A tryptophan set in a helix, with a tyrosine and a phenylalanine on neighbouring loops, marks this site on the DUF1033 family protein from Macrococcus armenti. Beside these rings lies a stretch rich in acidic residues and cysteines. Every structure here, and every gain, loss or lack of change, was computed rather than measured.

Target sequence: MFEVVTIRTEYEGWWLFDDLWESVTDYQCFSSIQSAELYYMKRLEKLRERYKNEQIGKYNIHAFYNNCELEYCEDCGEDVQIFHSLIVFKDKKAYNMPF

Starting binder, a 90-residue minibinder: SPMSGQGRPRALRRLLREGFSVETLRRLLEAARRARNLRAFADSVEELTGIDLGKQMEIESSVDSPPTENEKSFLEFAEKMILRRIREAQ

Co-folded model of the target and the binder:
Amino acid sequence: MFEVVTIRTEYEGWWLFDDLWESVTDYQCFSSIQSAELYYMKRLEKLRERYKNEQIGKYNIHAFYNNCELEYCEDCGEDVQIFHSLIVFKDKKAYNMPF
Amino acid sequence: SPMSGQGRPRALRRLLREGFSVETLRRLLEAARRARNLRAFADSVEELTGIDLGKQMEIESSVDSPPTENEKSFLEFAEKMILRRIREAQ
Repeated sequence: MFEVVTIRTEYEGWWLFDDLWESVTDYQCFSSIQSAELYYMKRLEKLRERYKNEQIGKYNIHAFYNNCELEYCEDCGEDVQIFHSLIVFKDKKAYNMPF
Repeated sequence: SPMSGQGRPRALRRLLREGFSVETLRRLLEAARRARNLRAFADSVEELTGIDLGKQMEIESSVDSPPTENEKSFLEFAEKMILRRIREAQ
């Protein structure tokens, strides 16, 4: 089972912290890698249109952001950069998409 | 975790807002680099600063536990965050 997931977090999504599932903003699952790849490519295109900055990190996970999208973390005493990260899971493990 | 699903990263950010000297930040950096697991890192933080990071991060493992992949990832994230604070303090 392949899951194509977008998360909205105060860190780049490639760190894969355990509570990431609480931050999901887009989710689709597929039985085939081919169907997952088609959806993943659509997501990449949409995210690239919406966000000006893109970083690629561990597992070839893409993190997108706009410099102005900040969230004040009262507990931290600072504004924190918000990231939107596109992640693919195969059987609940991060799956390295080649693109 | 003390906040909506991002508790450990926020606990680290809170720690680094304490206004530590560059020298203390360098010691925290070495602690992140050398720690076997998250418990070992939290123990070093407490020794260096008096702050019980282990309680804030709700760490239940022992210093002898093998690190999980999540813990390794978090220690790498911590290293990057501490380095950023050092650059900001200089």

The binder met the site with two helices. Helix 1 laid Pro9 against the target's Tyr11 and Phe17, and directed Arg10, Arg13 and Arg17 toward the target's Glu10 and the stretch from Cys73 to Val80. Helix 5 gathered Ser73, Phe74, Glu76, Phe77 and Lys80 around the target's aromatic residues, including Trp15. Each variant was compared with the baseline, the best design up to that point. Substitutions always refer to the binder.

## Positions 14 and 76

Arg14Ala/Glu76Phe made the binder much less likely to bind, by the model. In helix 1, Arg14 had only grazed the target's Asp75 and Cys76, and alanine rested against Cys76. In helix 5, phenylalanine kept Glu76's contact with the target's Trp15 but lost its salt bridge to Lys58. That lost charge pair was a plausible cause, although the substitutions were not separated.

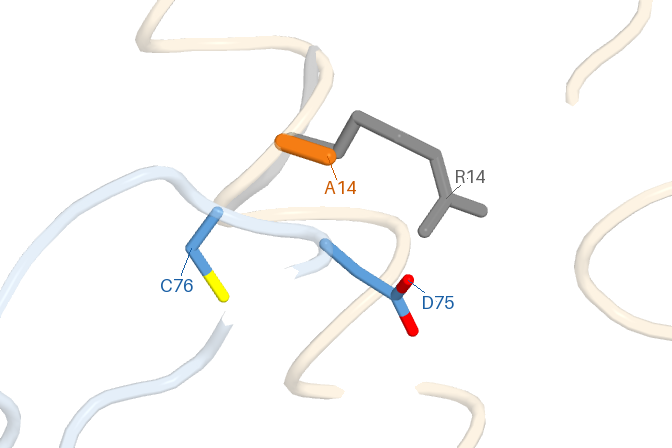
Arg14Ala beside the target's Asp75 and Cys76, with the old side chain gray, the new one orange and target residues blue. Dashes in these pictures mark polar contacts in a single prediction; the text follows the consensus of the predictions, so the two can differ.

## Serine at 77

With Phe77Ser, predicted binding became far less likely. The phenylalanine, in helix 5, had nestled against the target's Tyr11, Trp15 and Phe17, and the variant could not be placed reliably. A small hydroxyl side chain presumably left those rings without a nonpolar partner.

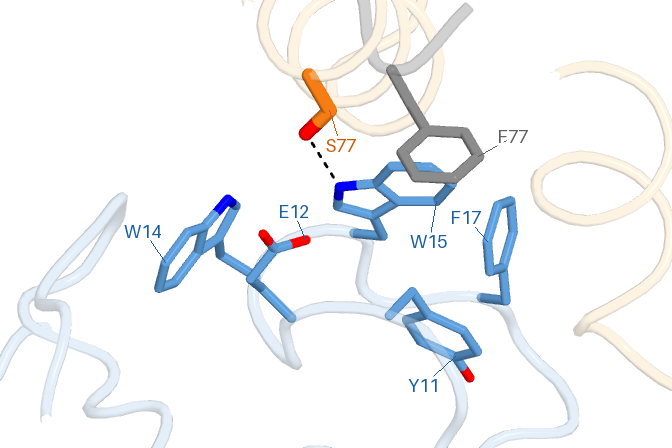
Phe77Ser with the target's Tyr11, Glu12, Trp14, Trp15 and Phe17.

## Positions 10 and 77

The model rated Arg10Leu/Phe77Met much less likely to bind, and found no dependable arrangement for the complex. Arg10 had paired with the target's Glu10 and lain against Cys73 and Cys76. Leucine removed that charge while methionine removed the binder's ring at 77, so either could have been responsible.

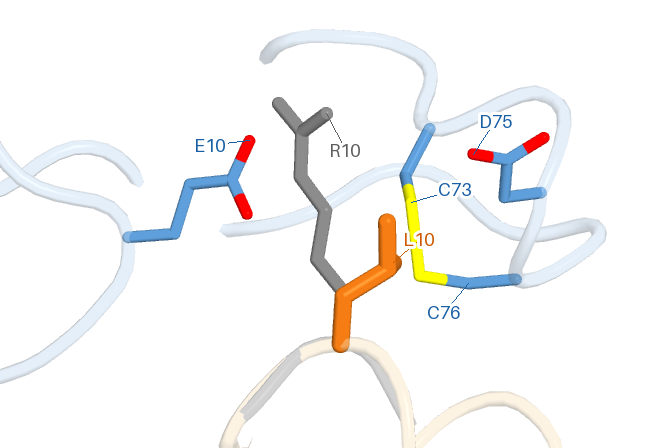
Arg10Leu, overlaid on the earlier design's pose, near the target's Glu10, Cys73, Asp75 and Cys76.

## Positions 2 and 77

Pro2Arg/Phe77Ile sharply lowered the modelled likelihood of binding, and the binder's placement became uncertain. Pro2, in the opening loop, had made no lasting contact with the target. Suspicion therefore fell on position 77, where a branched isoleucine could not offer the flat face of a ring.

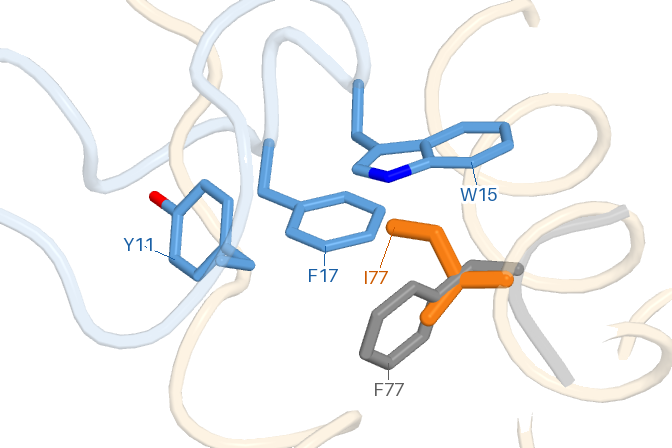
Phe77Ile, overlaid on the earlier design's pose, among the target's Tyr11, Trp15 and Phe17.

## Tyrosine at 17

Arg17Tyr was less likely to bind, by the model. The tyrosine, in helix 1, still leaned on the target's Glu78 but lacked arginine's hydrogen bond to the Gly77 backbone. The binder's Arg13 also lost its salt bridge to Glu78. New links from the binder's Gln6 to Ser23 and Arg14 to Asp75 apparently did not compensate.

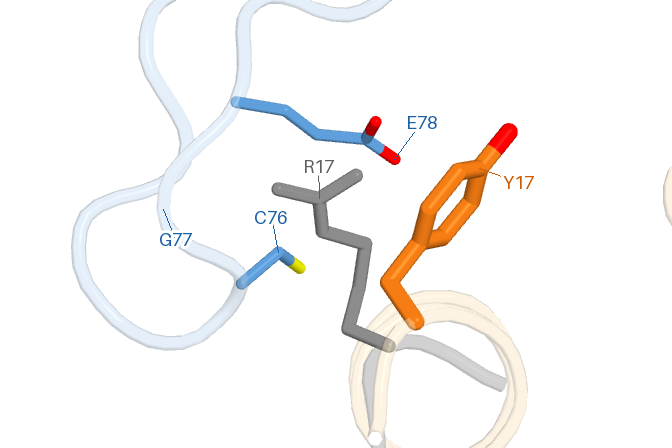
Arg17Tyr beside the target's Cys76, Gly77 and Glu78.

## Lysine at 4

Ser4Lys was more likely to bind, by the model, and became the baseline. Serine, in the opening loop, had brushed the target's Glu22, whereas lysine held no persistent contact. The binder's Met3 settled against the target's Arg8, and its Gln6 lost a hydrogen bond to the Glu10 backbone. These shifts did not clearly explain the gain, though added positive charge may have suited so acidic a target.

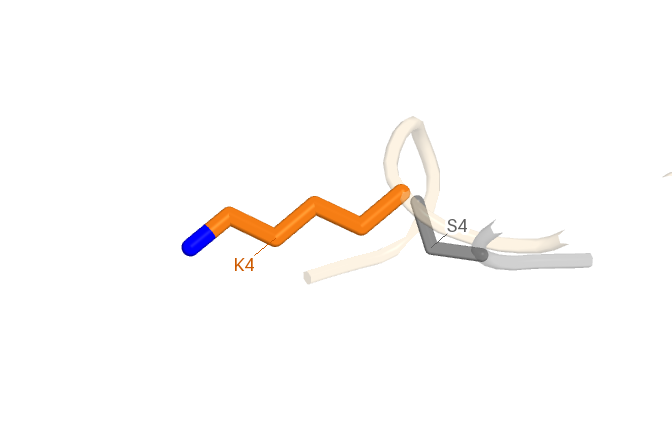
Ser4Lys, with no target residue near enough to be drawn.

## Glutamate at 14

Adding Arg14Glu left the design far less likely to bind in the prediction. In the new baseline, Arg14 donated a hydrogen bond to the backbone of the target's Asp75. Glutamate could not, and only skimmed Asp75 and Cys76, while the binder's Met3 came away from the target. Placing a negative charge beside an aspartate was probably unfavourable.

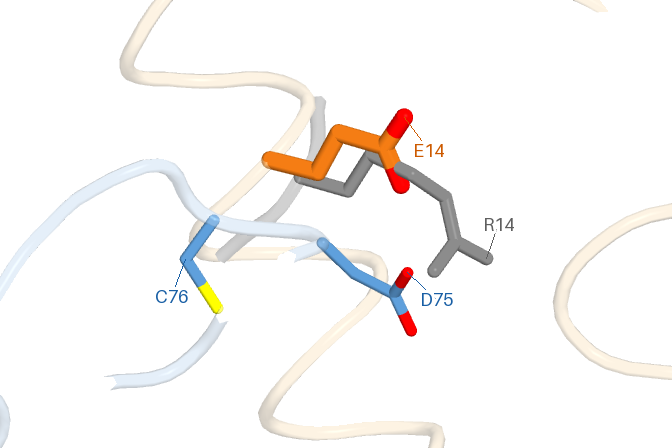
Arg14Glu next to the target's Asp75 and Cys76.

## Tryptophan at 17

The computed chance of binding fell with Arg17Trp. The indole lay against the target's Cys76 and Gly77, but the hydrogen bond to Gly77 and the contact with Glu78 were gone. Nearby, the target's Asp75 exchanged its salt bridge with the binder's Arg10 for one with Arg14. Extra ring surface seemed a poor substitute for arginine's polar tip.

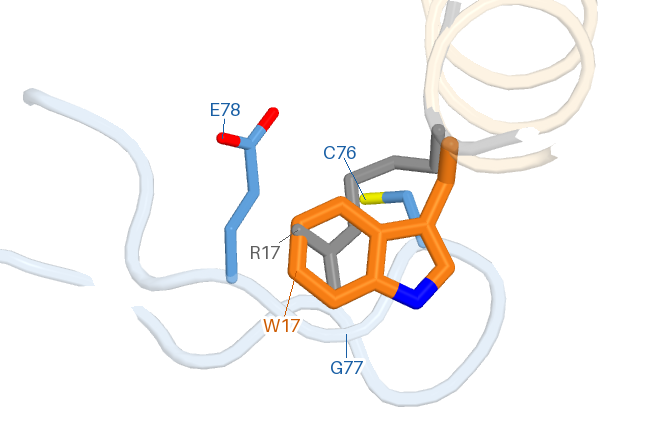
Arg17Trp against the target's Cys76, Gly77 and Glu78.

## Phenylalanine at 17

Arg17Phe came out less likely to bind in the model. It too touched the target's Cys76 and Gly77 without forming the hydrogen bond, this time with no notable changes elsewhere. The aromatic replacements together suggested that this position needed a flexible, positively charged donor able to reach the target's backbone.

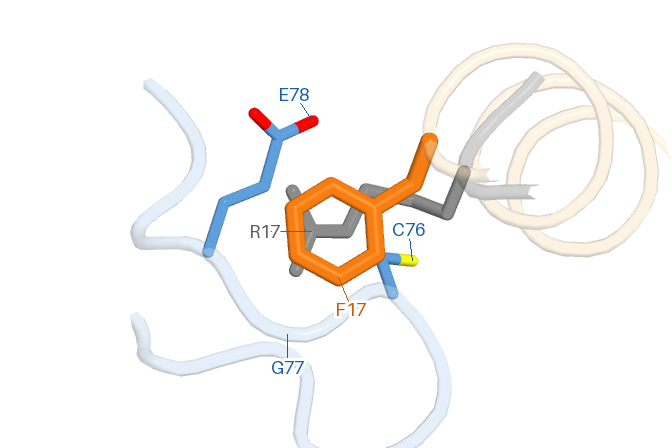
Arg17Phe alongside the target's Cys76, Gly77 and Glu78.

## Histidine at 13

By the model, Arg13His was much less likely to bind. Arginine had reached from helix 1 to both the backbone of the target's Glu10 and the carboxylate of Glu78. Histidine kept the packing against Cys76 and Val80, but lost the Glu10 bond and made only a hydrogen bond to Glu78 in place of the salt bridge. The binder's Met3 contacts also disappeared. Shorter and mostly neutral, histidine was probably unable to tie the two parts of the site together.

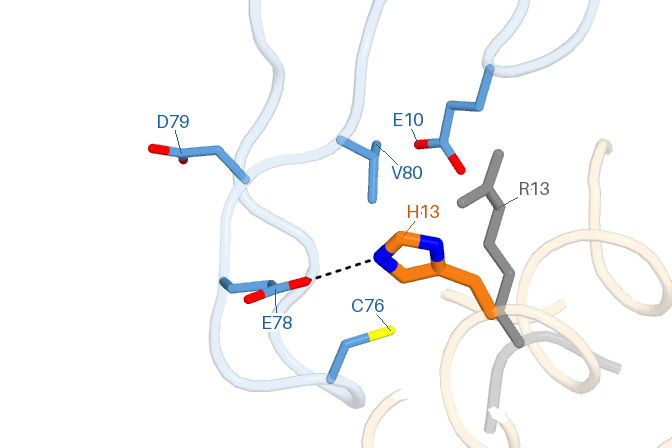
Arg13His amid the target's Glu10, Cys76, Glu78, Asp79 and Val80.

## Positions 14 and 17

Arg14Glu/Arg17Tyr brought a steep drop in the predicted likelihood of binding. The glutamate sat close to the like charge of the target's Asp75, which lost its salt bridge with the binder's Arg10. The tyrosine hydrogen-bonded to the target's Glu78 instead of Gly77. Each substitution had been unfavourable alone, and together they removed positive charge facing an acidic surface.

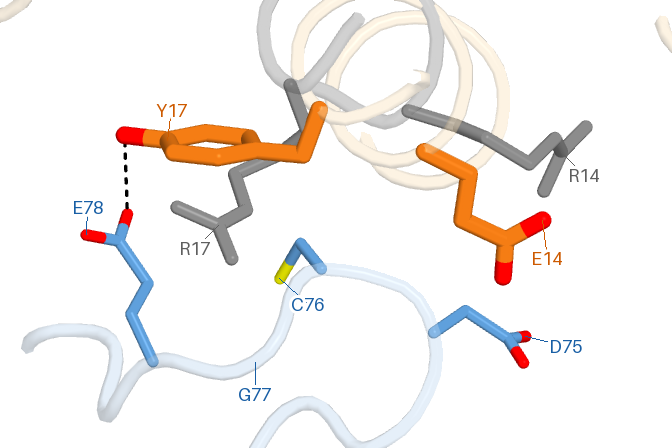
Arg14Glu/Arg17Tyr along the target's Asp75, Cys76, Gly77 and Glu78.

## Tyrosine at 85

Binding was predicted to be less likely with Arg85Tyr. The arginine, in helix 5, had formed a salt bridge with the target's Glu78, and tyrosine replaced it with a neutral hydrogen bond. Although the binder's Gln6 regained its bond to the Glu10 backbone, the result suggested that Glu78 preferred a charged partner.

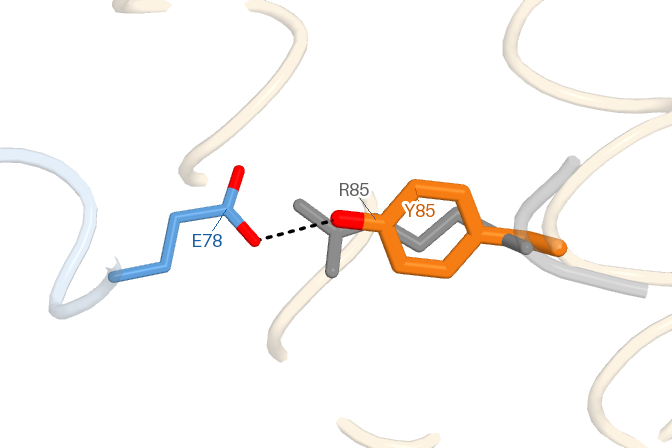
Arg85Tyr facing the target's Glu78.

## Positions 2 and 73

For Pro2Leu/Ser73Ala, the model judged binding far less likely and gave no trustworthy placement. Pro2 had no regular partner on the target, but Ser73, in helix 5, had hydrogen-bonded to the backbone of the target's Trp15. Losing that hydroxyl was the more obvious explanation, though neither substitution was tried alone.

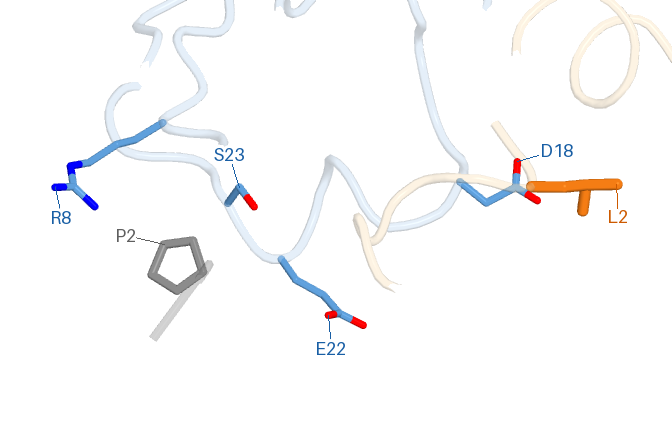
Pro2Leu, overlaid on the earlier design's pose, with the target's Arg8, Asp18, Glu22 and Ser23.

## Positions 17 and 77

Arg17Gln/Phe77Met proved much less likely to bind, by the model. Glutamine hydrogen-bonded to the target's Glu78 rather than to the Gly77 backbone. Methionine reached the target's Trp15 and Phe17 but not Tyr11. Each replacement did only part of its predecessor's job, and their shares of the loss could not be told apart.

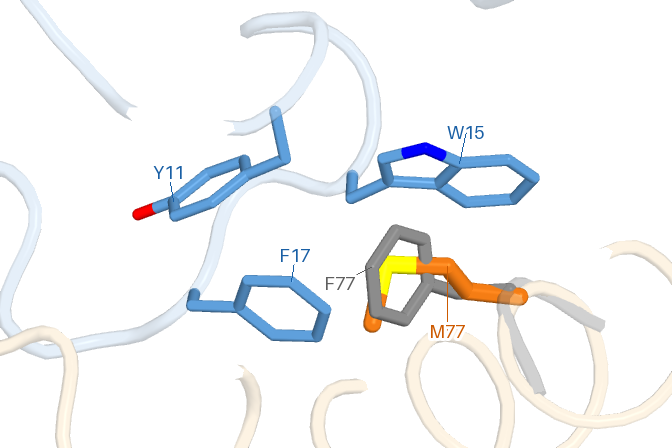
Phe77Met among the target's Tyr11, Trp15 and Phe17.

## Positions 77 and 84

The modelled prospect of binding declined greatly with Phe77His/Arg84Phe. Position 84, in helix 5, stayed clear of the target with either side chain. Histidine at 77 touched the target's Trp15 and Phe17 but missed Tyr11. A smaller, more polar ring may have filled the space poorly, though the charge lost at 84 could also have mattered.

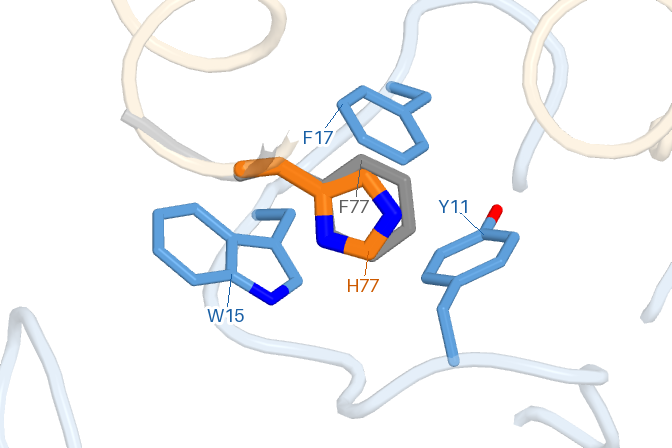
Phe77His beside the target's Tyr11, Trp15 and Phe17.

## Isoleucine at 77

On its own, Phe77Ile was far less likely to bind in the model, which could not settle on a position for the binder. Greasiness alone was thus insufficient here. The target's Tyr11, Trp15 and Phe17 appeared to need the size and flat shape of phenylalanine.

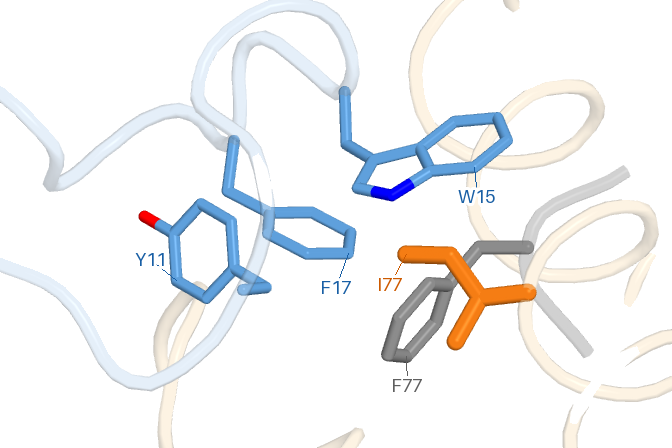
Phe77Ile with the target's Tyr11, Trp15 and Phe17.

## Positions 5 and 10

Gly5Asn/Arg10Val made predicted binding much less likely. Early in helix 1, glycine had just touched the target's Asp75, while asparagine lightly met Asp18 and Asp19. Valine still contacted the target's Cys73 and Asp75 but lost Arg10's salt bridges to Glu10 and Asp75, and the binder's Met3 contacts lapsed. The missing charge was a likely contributor, though it was not isolated.

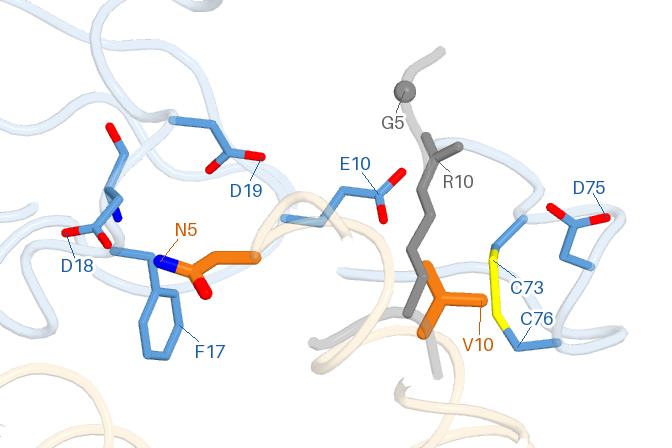
Gly5Asn/Arg10Val with the target's Glu10, Phe17, Asp18, Asp19, Cys73, Asp75 and Cys76.

## Positions 9 and 14

Pro9Val/Arg14Ala made the design more likely to bind, by the model, and was carried forward. Valine lay against the target's Tyr11 and Phe17, as proline had, while alanine gave up the hydrogen bond to Asp75. The binder's Met3 left the target, but the backbone of its Gly5 gained hydrogen bonds to Asp18 and Asp19, and that of Gln6 to Asp19.

Replacing proline, which lacks a backbone NH, may have let the start of helix 1 settle against these aspartates, though neither substitution could be credited alone. Alanine's presence here also pointed toward Glu76Phe as the liability in the first variant.

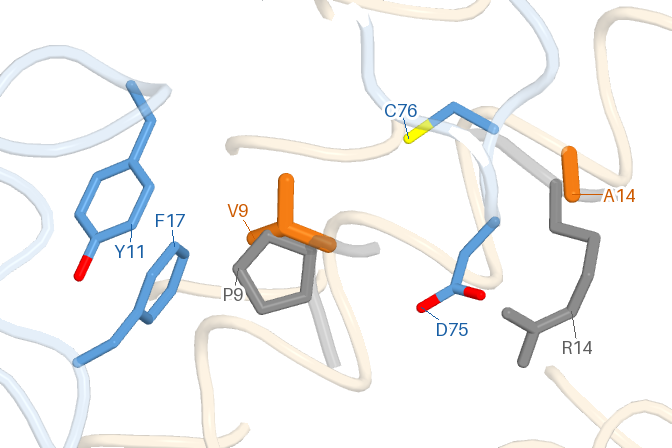
Pro9Val/Arg14Ala with the target's Tyr11, Phe17, Asp75 and Cys76.

## The resulting design

The best design carried Ser4Lys/Pro9Val/Arg14Ala. By the model, it was far more likely to bind than the starting binder, and its interface was predicted with confidence.

Final sequence: SPMKGQGRVRALRALLREGFSVETLRRLLEAARRARNLRAFADSVEELTGIDLGKQMEIESSVDSPPTENEKSFLEFAEKMILRRIREAQ

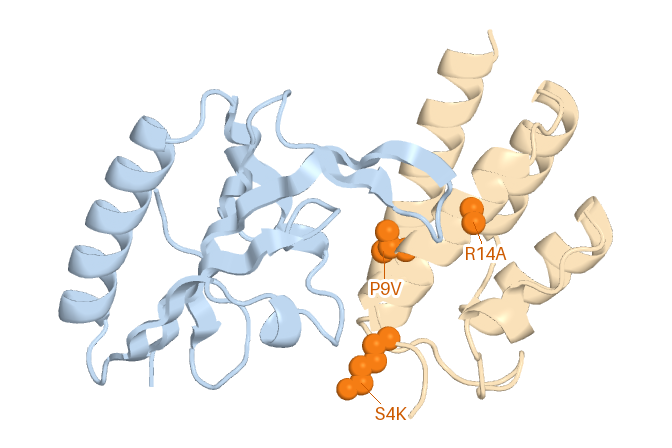
The whole final complex, with the target pale blue, the binder pale orange and side chains that differ from the start as orange spheres.

## What the target wants

The predictions favoured a phenylalanine at binder position 77 against the target's Tyr11, Trp15 and Phe17, flanked by nonpolar contacts from Val9 and Phe74. Every variant that replaced it fared much worse. Less direct evidence supported keeping the binder's Ser73 hydroxyl for the Trp15 backbone and its Glu76 for the target's Lys58.

Along the acidic stretch, they favoured long, positive hydrogen-bond donors: binder Arg13 for the target's Glu10 backbone and Glu78, Arg17 for the Gly77 backbone, and probably Arg10 for Glu10 and Asp75. Arginine was also preferred to tyrosine at binder position 85, although its salt bridge was not among the final contacts. The best design had lysine at 4 and presented the start of helix 1 to the target's Asp18 and Asp19. Binder position 14 could be as small as alanine, at least alongside Val9.

The changes to avoid, by the model, were an acid at binder position 14, histidine at 13, aromatic rings at 17, and smaller, polar or aliphatic side chains at 77.